Engineer: The target is a histidine kinase from Verrucomicrobiota.

Target sequence: MRKKILIVEDDADLLSLLRLTLKQRGHSVATASNGIEALKKARSLLPDLMVLDLVLPELDGFAVCETLRKHRETANIKVVMLTGLSSEFTRYAGFEAGCNDYVTKPFTPAEIVSKIDYWLKQGSDAMAEDSFISEQSVSQARGR

Starting minibinder: MDESFERFENSDDPEERRLFEEFRDLVEELRRNPDASPDVRARLKRKARRAAMRLLRYAKRNR

Co-folded model of the target and the binder:
Amino acid sequence: MRKKILIVEDDADLLSLLRLTLKQRGHSVATASNGIEALKKARSLLPDLMVLDLVLPELDGFAVCETLRKHRETANIKVVMLTGLSSEFTRYAGFEAGCNDYVTKPFTPAEIVSKIDYWLKQGSDAMAEDSFISEQSVSQARGR
Amino acid sequence: MDESFERFENSDDPEERRLFEEFRDLVEELRRNPDASPDVRARLKRKARRAAMRLLRYAKRNR
Repeated sequence: MRKKILIVEDDADLLSLLRLTLKQRGHSVATASNGIEALKKARSLLPDLMVLDLVLPELDGFAVCETLRKHRETANIKVVMLTGLSSEFTRYAGFEAGCNDYVTKPFTPAEIVSKIDYWLKQGSDAMAEDSFISEQSVSQARGR
Repeated sequence: MDESFERFENSDDPEERRLFEEFRDLVEELRRNPDASPDVRARLKRKARRAAMRLLRYAKRNR
């Protein structure tokens, strides 16, 4: 099924790779290279999913996601965050900002496609459940 | 330990290591103080988030 995806990434090479990969999957793909542009385009395009790099000029990915969740028009956009620092804190901070999932850099095209396909199949009422529940449960369930 | 922690902790760039240590210290302070007031915890989270961003922006610019 064709979906609308907004890719937010300031690294031109990675942006090009992601765009090609997702267009080859049959999706409509828009791009933004900073957080302000991302918010503007999210409001005008209302994508089904945003691929959001954590490190951006101006607003960072946490701030972009927080802002999306505060406004009704964009609150249900699925957000998959790209991060170069995979830690319990950065995953938890992403949850607090409202992201649905993560991919840690470096990643393969297959990894990002898998995450995107999963979230594009979820209905509008399937928000953040895996990241919210799994992160807290995994931390507590690992034992002490 | 996360794979990205190992990368930054063992970086041969002293500034990258210093920025990572700042981030790590703030995260550990959060972990060791679960009973701190909501205001204190919120401030520490903001500091840790800023430290993470400083580290990641530095790493991106210097590669």

All structures and binding outcomes here are computed predictions, not measurements.

What does L26A+P34A+L55F do to the starting design, our initial reference?

Analyst: It is predicted to be neutral. Binder L55, on helix 3, only grazes target L85, and the larger phenylalanine rests against it. Binder positions 26 and 34 make no steady contact either way, and binder S4 loses its hydrogen bond to the target's S86 backbone.

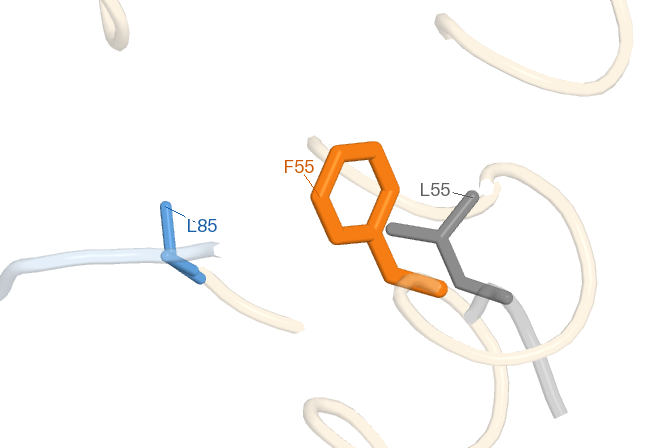
L55F beside target L85, with the old side chain gray, the new one orange and target residues blue. Here and below, any dashes link polar atoms that lie close in one sampled model; the description keeps to bonds found in a majority of the models.

Engineer: What about F23L+D39S+K45F?

Analyst: The modelled interface holds level. On helix 3, K45F trades a salt bridge with target E96 and contact with F89 for packing against Y92, A93 and E96. On helix 2, F23L keeps target F89 but loses L85, while binder position 39 makes no steady contact. Gains and losses may cancel.

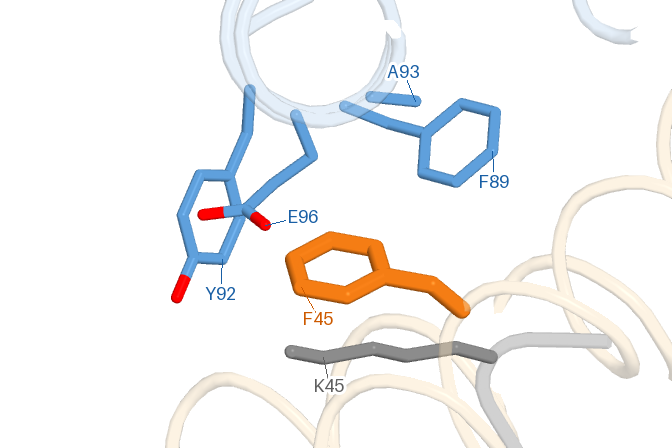
K45F with target F89, Y92, A93 and E96.

Engineer: And P34A alone?

Analyst: It is expected neither to help nor to hurt. Neither proline nor alanine in this binder loop touches the target consistently.

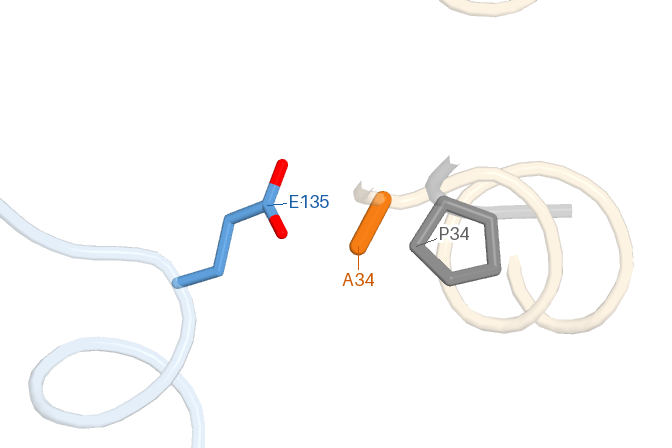
P34A with target E135.

Engineer: How does L30F fare?

Analyst: It matches the reference in silico. The helix 2 leucine already lies against target F89. Phenylalanine also reaches Y92 and V138, but the wider contact brings no evident gain.

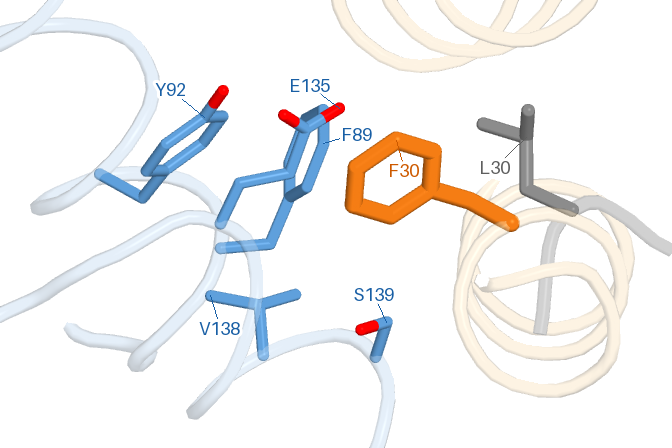
L30F among target F89, Y92 and V138.

Engineer: What happens with M1S+L30F+P34A?

Analyst: The modelled interface improves, and this mutant becomes the reference. Binder F30 meets target F89, E135 and V138, binder A34 brushes target S139, and position 1 still has no steady partner. L30F and P34A were each neutral alone and M1S is not isolated, so the gain belongs to the combination.

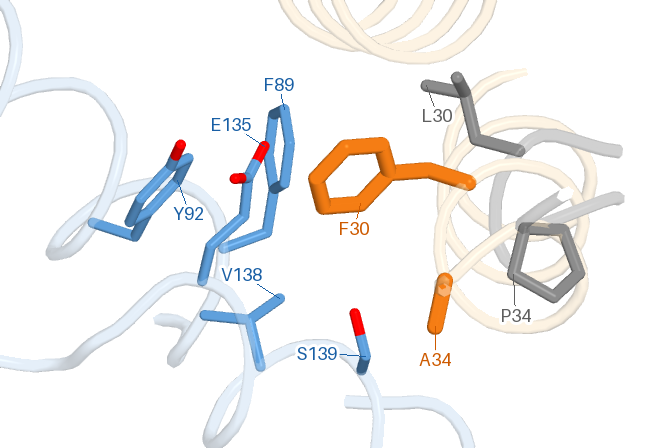
L30F and P34A with target F89, E135, V138 and S139.

Engineer: What does R49S do?

Analyst: It is predicted to diminish binding sharply. Binder R49, on helix 3, lies along target F62, F89 and A93 and forms a salt bridge with E66. Serine only skims F89 and A93. The site probably suits arginine because its long chain covers nonpolar surface while its charged tip reaches an acid.

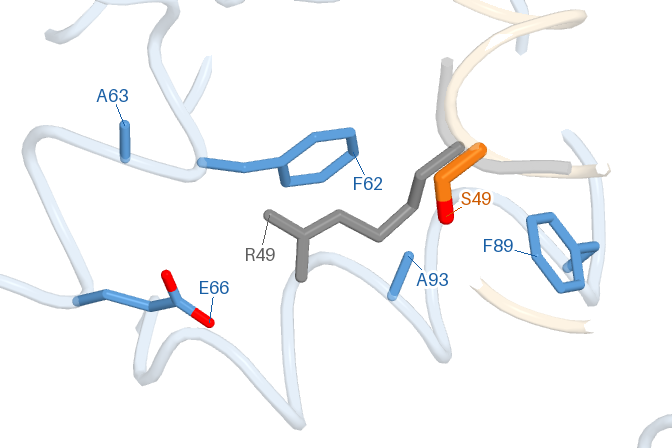
R49S facing target F62, E66, F89 and A93.

Engineer: And R31Q+K45F?

Analyst: This pair is expected to help, and both mutations carry forward. Binder F45 gives up lysine's hydrogen bond to target Y92 and salt bridge with E96, but packs against F89, Y92, E96 and now A93. A ring plausibly suits this aromatic patch. R31Q drops contacts with target V138, S139 and A141. Neither mutation can take sole credit here, and the earlier mutant containing K45F was neutral.

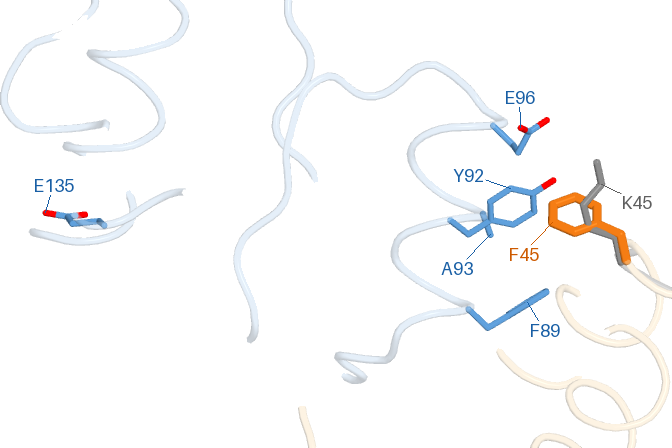
K45F against target F89, Y92, A93 and E96.

Engineer: How about F5L+F8P+D25A?

Analyst: Predicted binding is about the same, so the reference stays. On helix 1, F8P loses target L85, while F5L moves from target S87 onto L85 and makes a backbone hydrogen bond with G84, perhaps compensating. Binder S4 switches its hydrogen bond from the target's S86 backbone to that of K105. Binder position 25 has no steady contact.

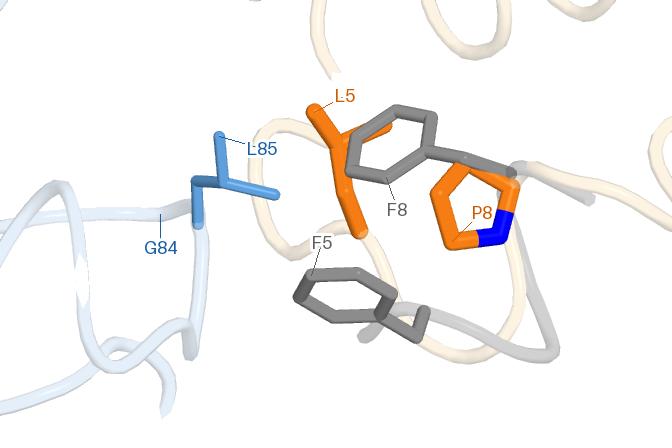
F5L and F8P near target G84 and L85, with the old binder laid onto the new pose.

Engineer: What comes of A52L?

Analyst: It outperforms the reference in silico and replaces it. The helix 3 alanine scarcely reaches target T90, whereas leucine settles against both F62 and T90. It probably fills spare room with nonpolar surface, enough to outweigh binder F23 losing target T90 and binder L56 losing target L85.

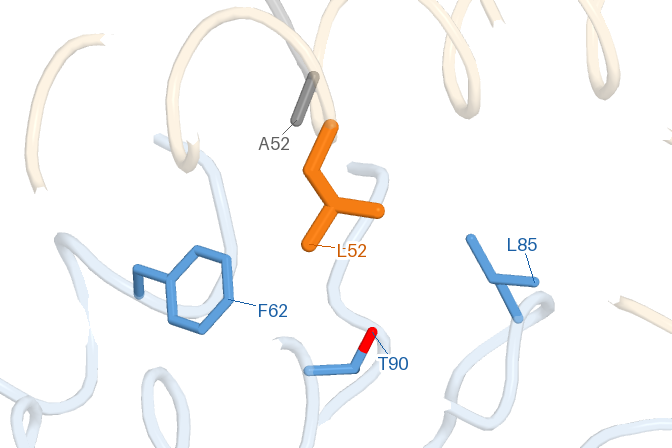
A52L with target F62, L85 and T90.

Engineer: And D2E+F23Y+F45W?

Analyst: The modelled interface deteriorates greatly. D2E loses a salt bridge with target R144, F23Y adds a hydrogen bond to target S87, and F45W keeps the same partners. Elsewhere, binder S4, R49 and L52 lose target S86, A93 and T90, respectively. The bulkier rings may disturb nearby packing, but the three effects cannot be separated.

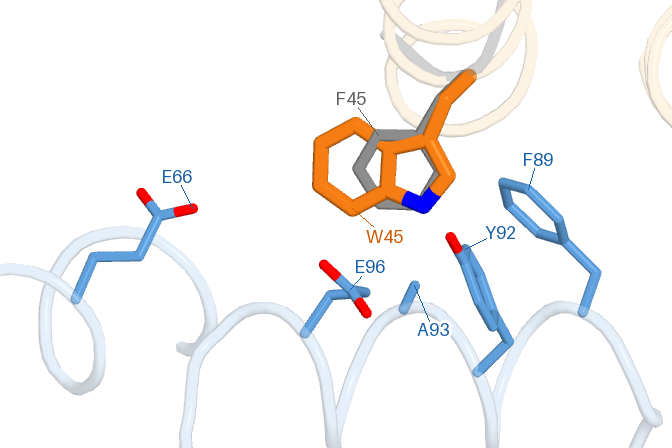
F45W among target F89, Y92, A93 and E96.

Engineer: What about F5L+A59K?

Analyst: That is predicted to be neutral and is not kept. F5L exchanges target L85 and R144 for S87, and binder position 59 has no steady contact either way. Binder R57 also loses its hydrogen bond to the backbone of target L56, at no apparent net cost.

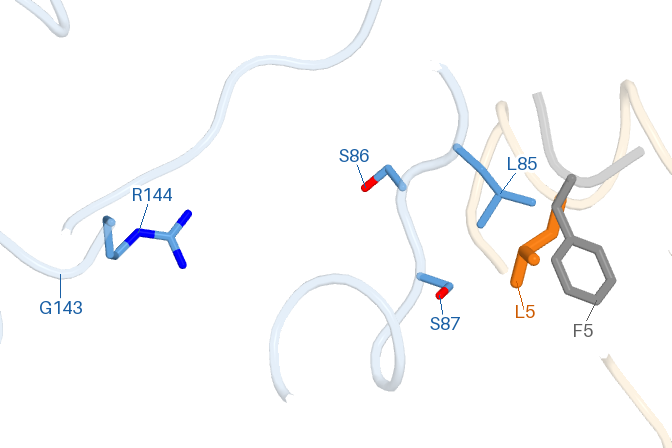
F5L near target L85, S87 and R144.

Engineer: How does R41M+L52F+L56A compare?

Analyst: It is expected to hurt badly. L52F adds target L54 and L85 to its partners, but L56A gives up packing against target V55 and G84, retaining only a faint touch on V55. R41M loses a hydrogen bond to target S139, and binder F23 leaves target L85. Crowding at 52, a gap at 56 or the missing hydrogen bond could each contribute.

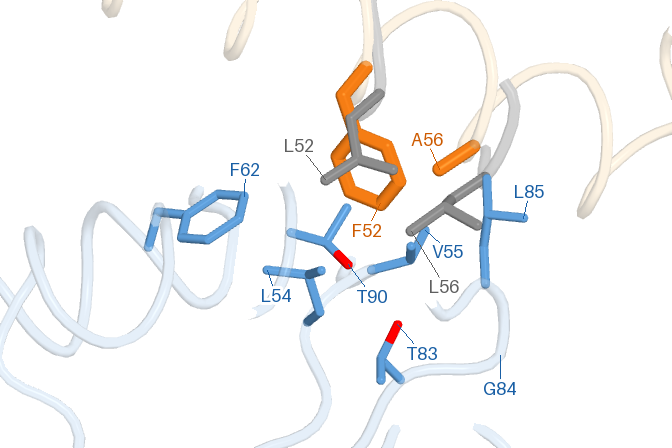
L52F and L56A with target L54, V55, F62, G84, L85 and T90.

Engineer: And F8D+F45P+L55F?

Analyst: This mutant underperforms in silico by a wide margin. F8D loses target L85, F45P retains only target Y92, and binder position 55 still just grazes L85. The pose shifts, and binder K60 loses its salt bridges with target E9 and D53. Proline lacks the backbone NH that a helix uses and may distort helix 3, though its effect is not isolated.

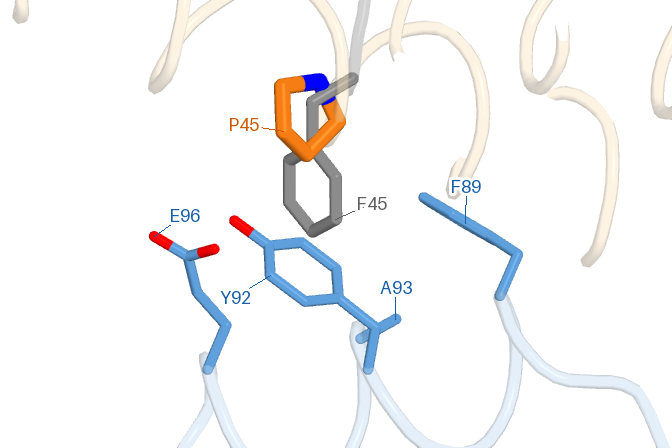
F45P opposite target F89, Y92, A93 and E96.

Engineer: What does S1N+A34T+M53R do?

Analyst: It is predicted to be strongly deleterious. The mutant cannot be placed reliably on the target, so its contacts are unknown. In the reference, binder S1 and A34 hardly touch the target, while M53 nestles against target V55, D60 and F62. A charge in that largely nonpolar site is a plausible but unproven cause.

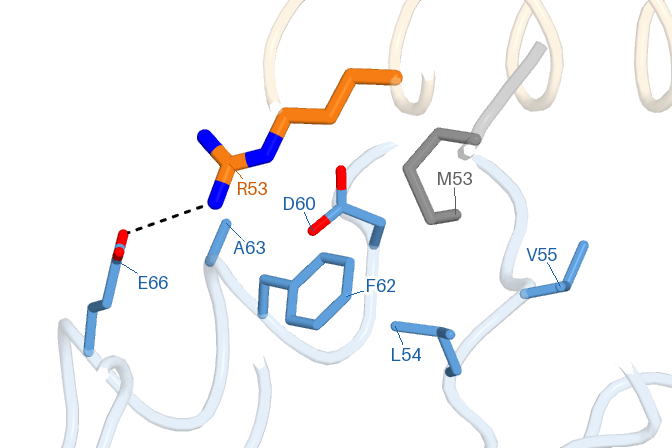
M53R with target V55, D60 and F62.

Engineer: What about the reversion Q31R?

Analyst: The modelled interface is about as good, and the reference keeps Q31. Glutamine leans on target R142, whereas arginine forms a salt bridge with target E88. This suggests that K45F supplied the earlier gain from R31Q+K45F.

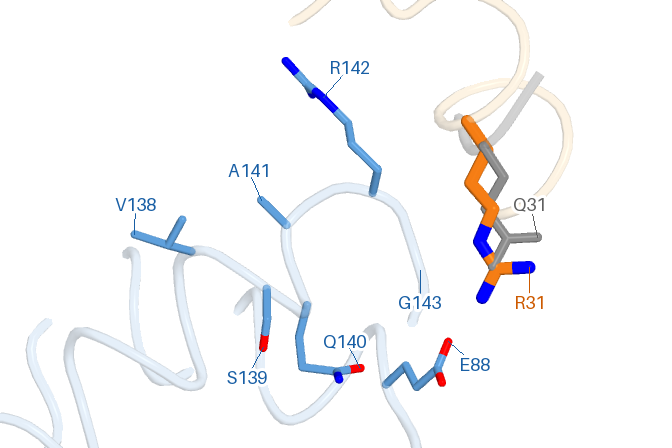
Q31R near target E88 and R142.

Engineer: And R7E?

Analyst: Little change in binding is expected. This helix 1 position has no steady target contact with either charge, which probably explains the tolerance.

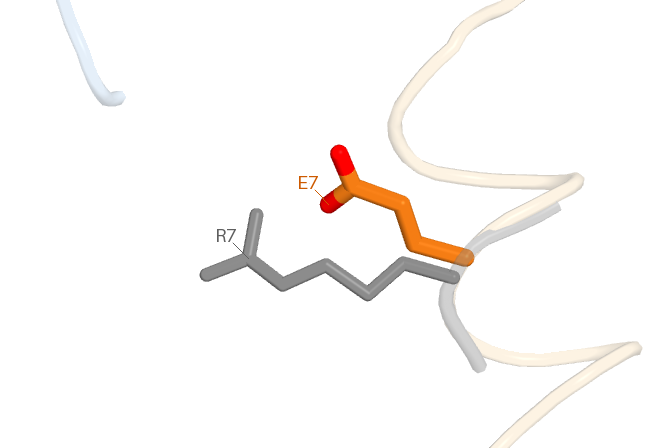
R7E, with no target residue close enough to draw.

Engineer: How does Q31S fare?

Analyst: It performs on a par with the reference in silico. The shorter serine keeps only a trace of glutamine's contact with target R142, so that contact appears to matter little.

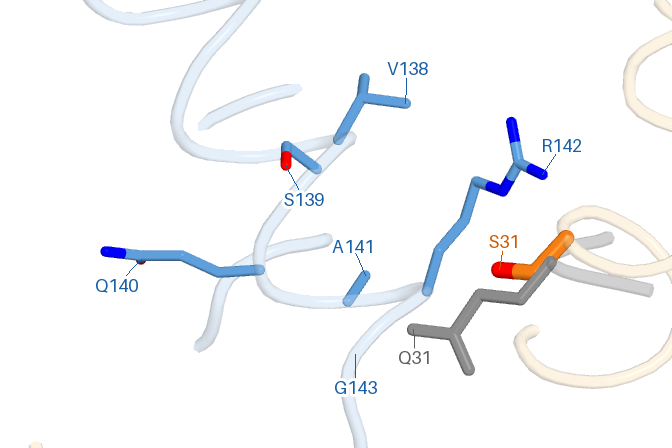
Q31S beside target V138 through G143.

Engineer: Which design is best overall?

Analyst: The one carrying M1S+L30F+R31Q+P34A+K45F+A52L. It far outperforms the start in silico, and its interface is predicted with confidence.

Final sequence: SDESFERFENSDDPEERRLFEEFRDLVEEFQRNADASPDVRARLFRKARRALMRLLRYAKRNR

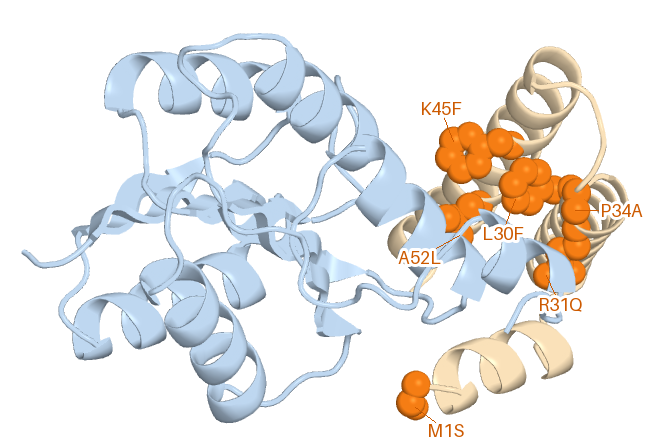
The final complex, with the target pale blue, the binder pale orange and side chains that differ from the start as orange spheres.

Engineer: What does this target want from a binder?

Analyst: The predictions favor a nonpolar core flanked by salt bridges, carried mainly by helix 3. Binder F23, V27, F30, F45 and A48 surround target F89, with F30 and F45 also reaching Y92. Leucine at 52 covers target F62 and T90, and binder M53 and L56 extend the packing to target V55. Binder F5 and F8 cover target L85.

Position 49 favors a long, positive side chain that both packs and pairs with target E66. At the edges, binder K60 meets the target's acidic E9, D10 and D53, and binder D2 pairs with target R144. Binder positions 7 and 31 tolerate the polar swaps tried.

The clearest thing to avoid is shortening R49 to serine. Proline or tryptophan at 45, arginine at 53, and phenylalanine at 52 with alanine at 56 also look unfavorable, though each appears only alongside other mutations. Added bulk is not enough by itself: the predictions favor side chains that fill room near target F62 and F89 while preserving the surrounding salt bridges.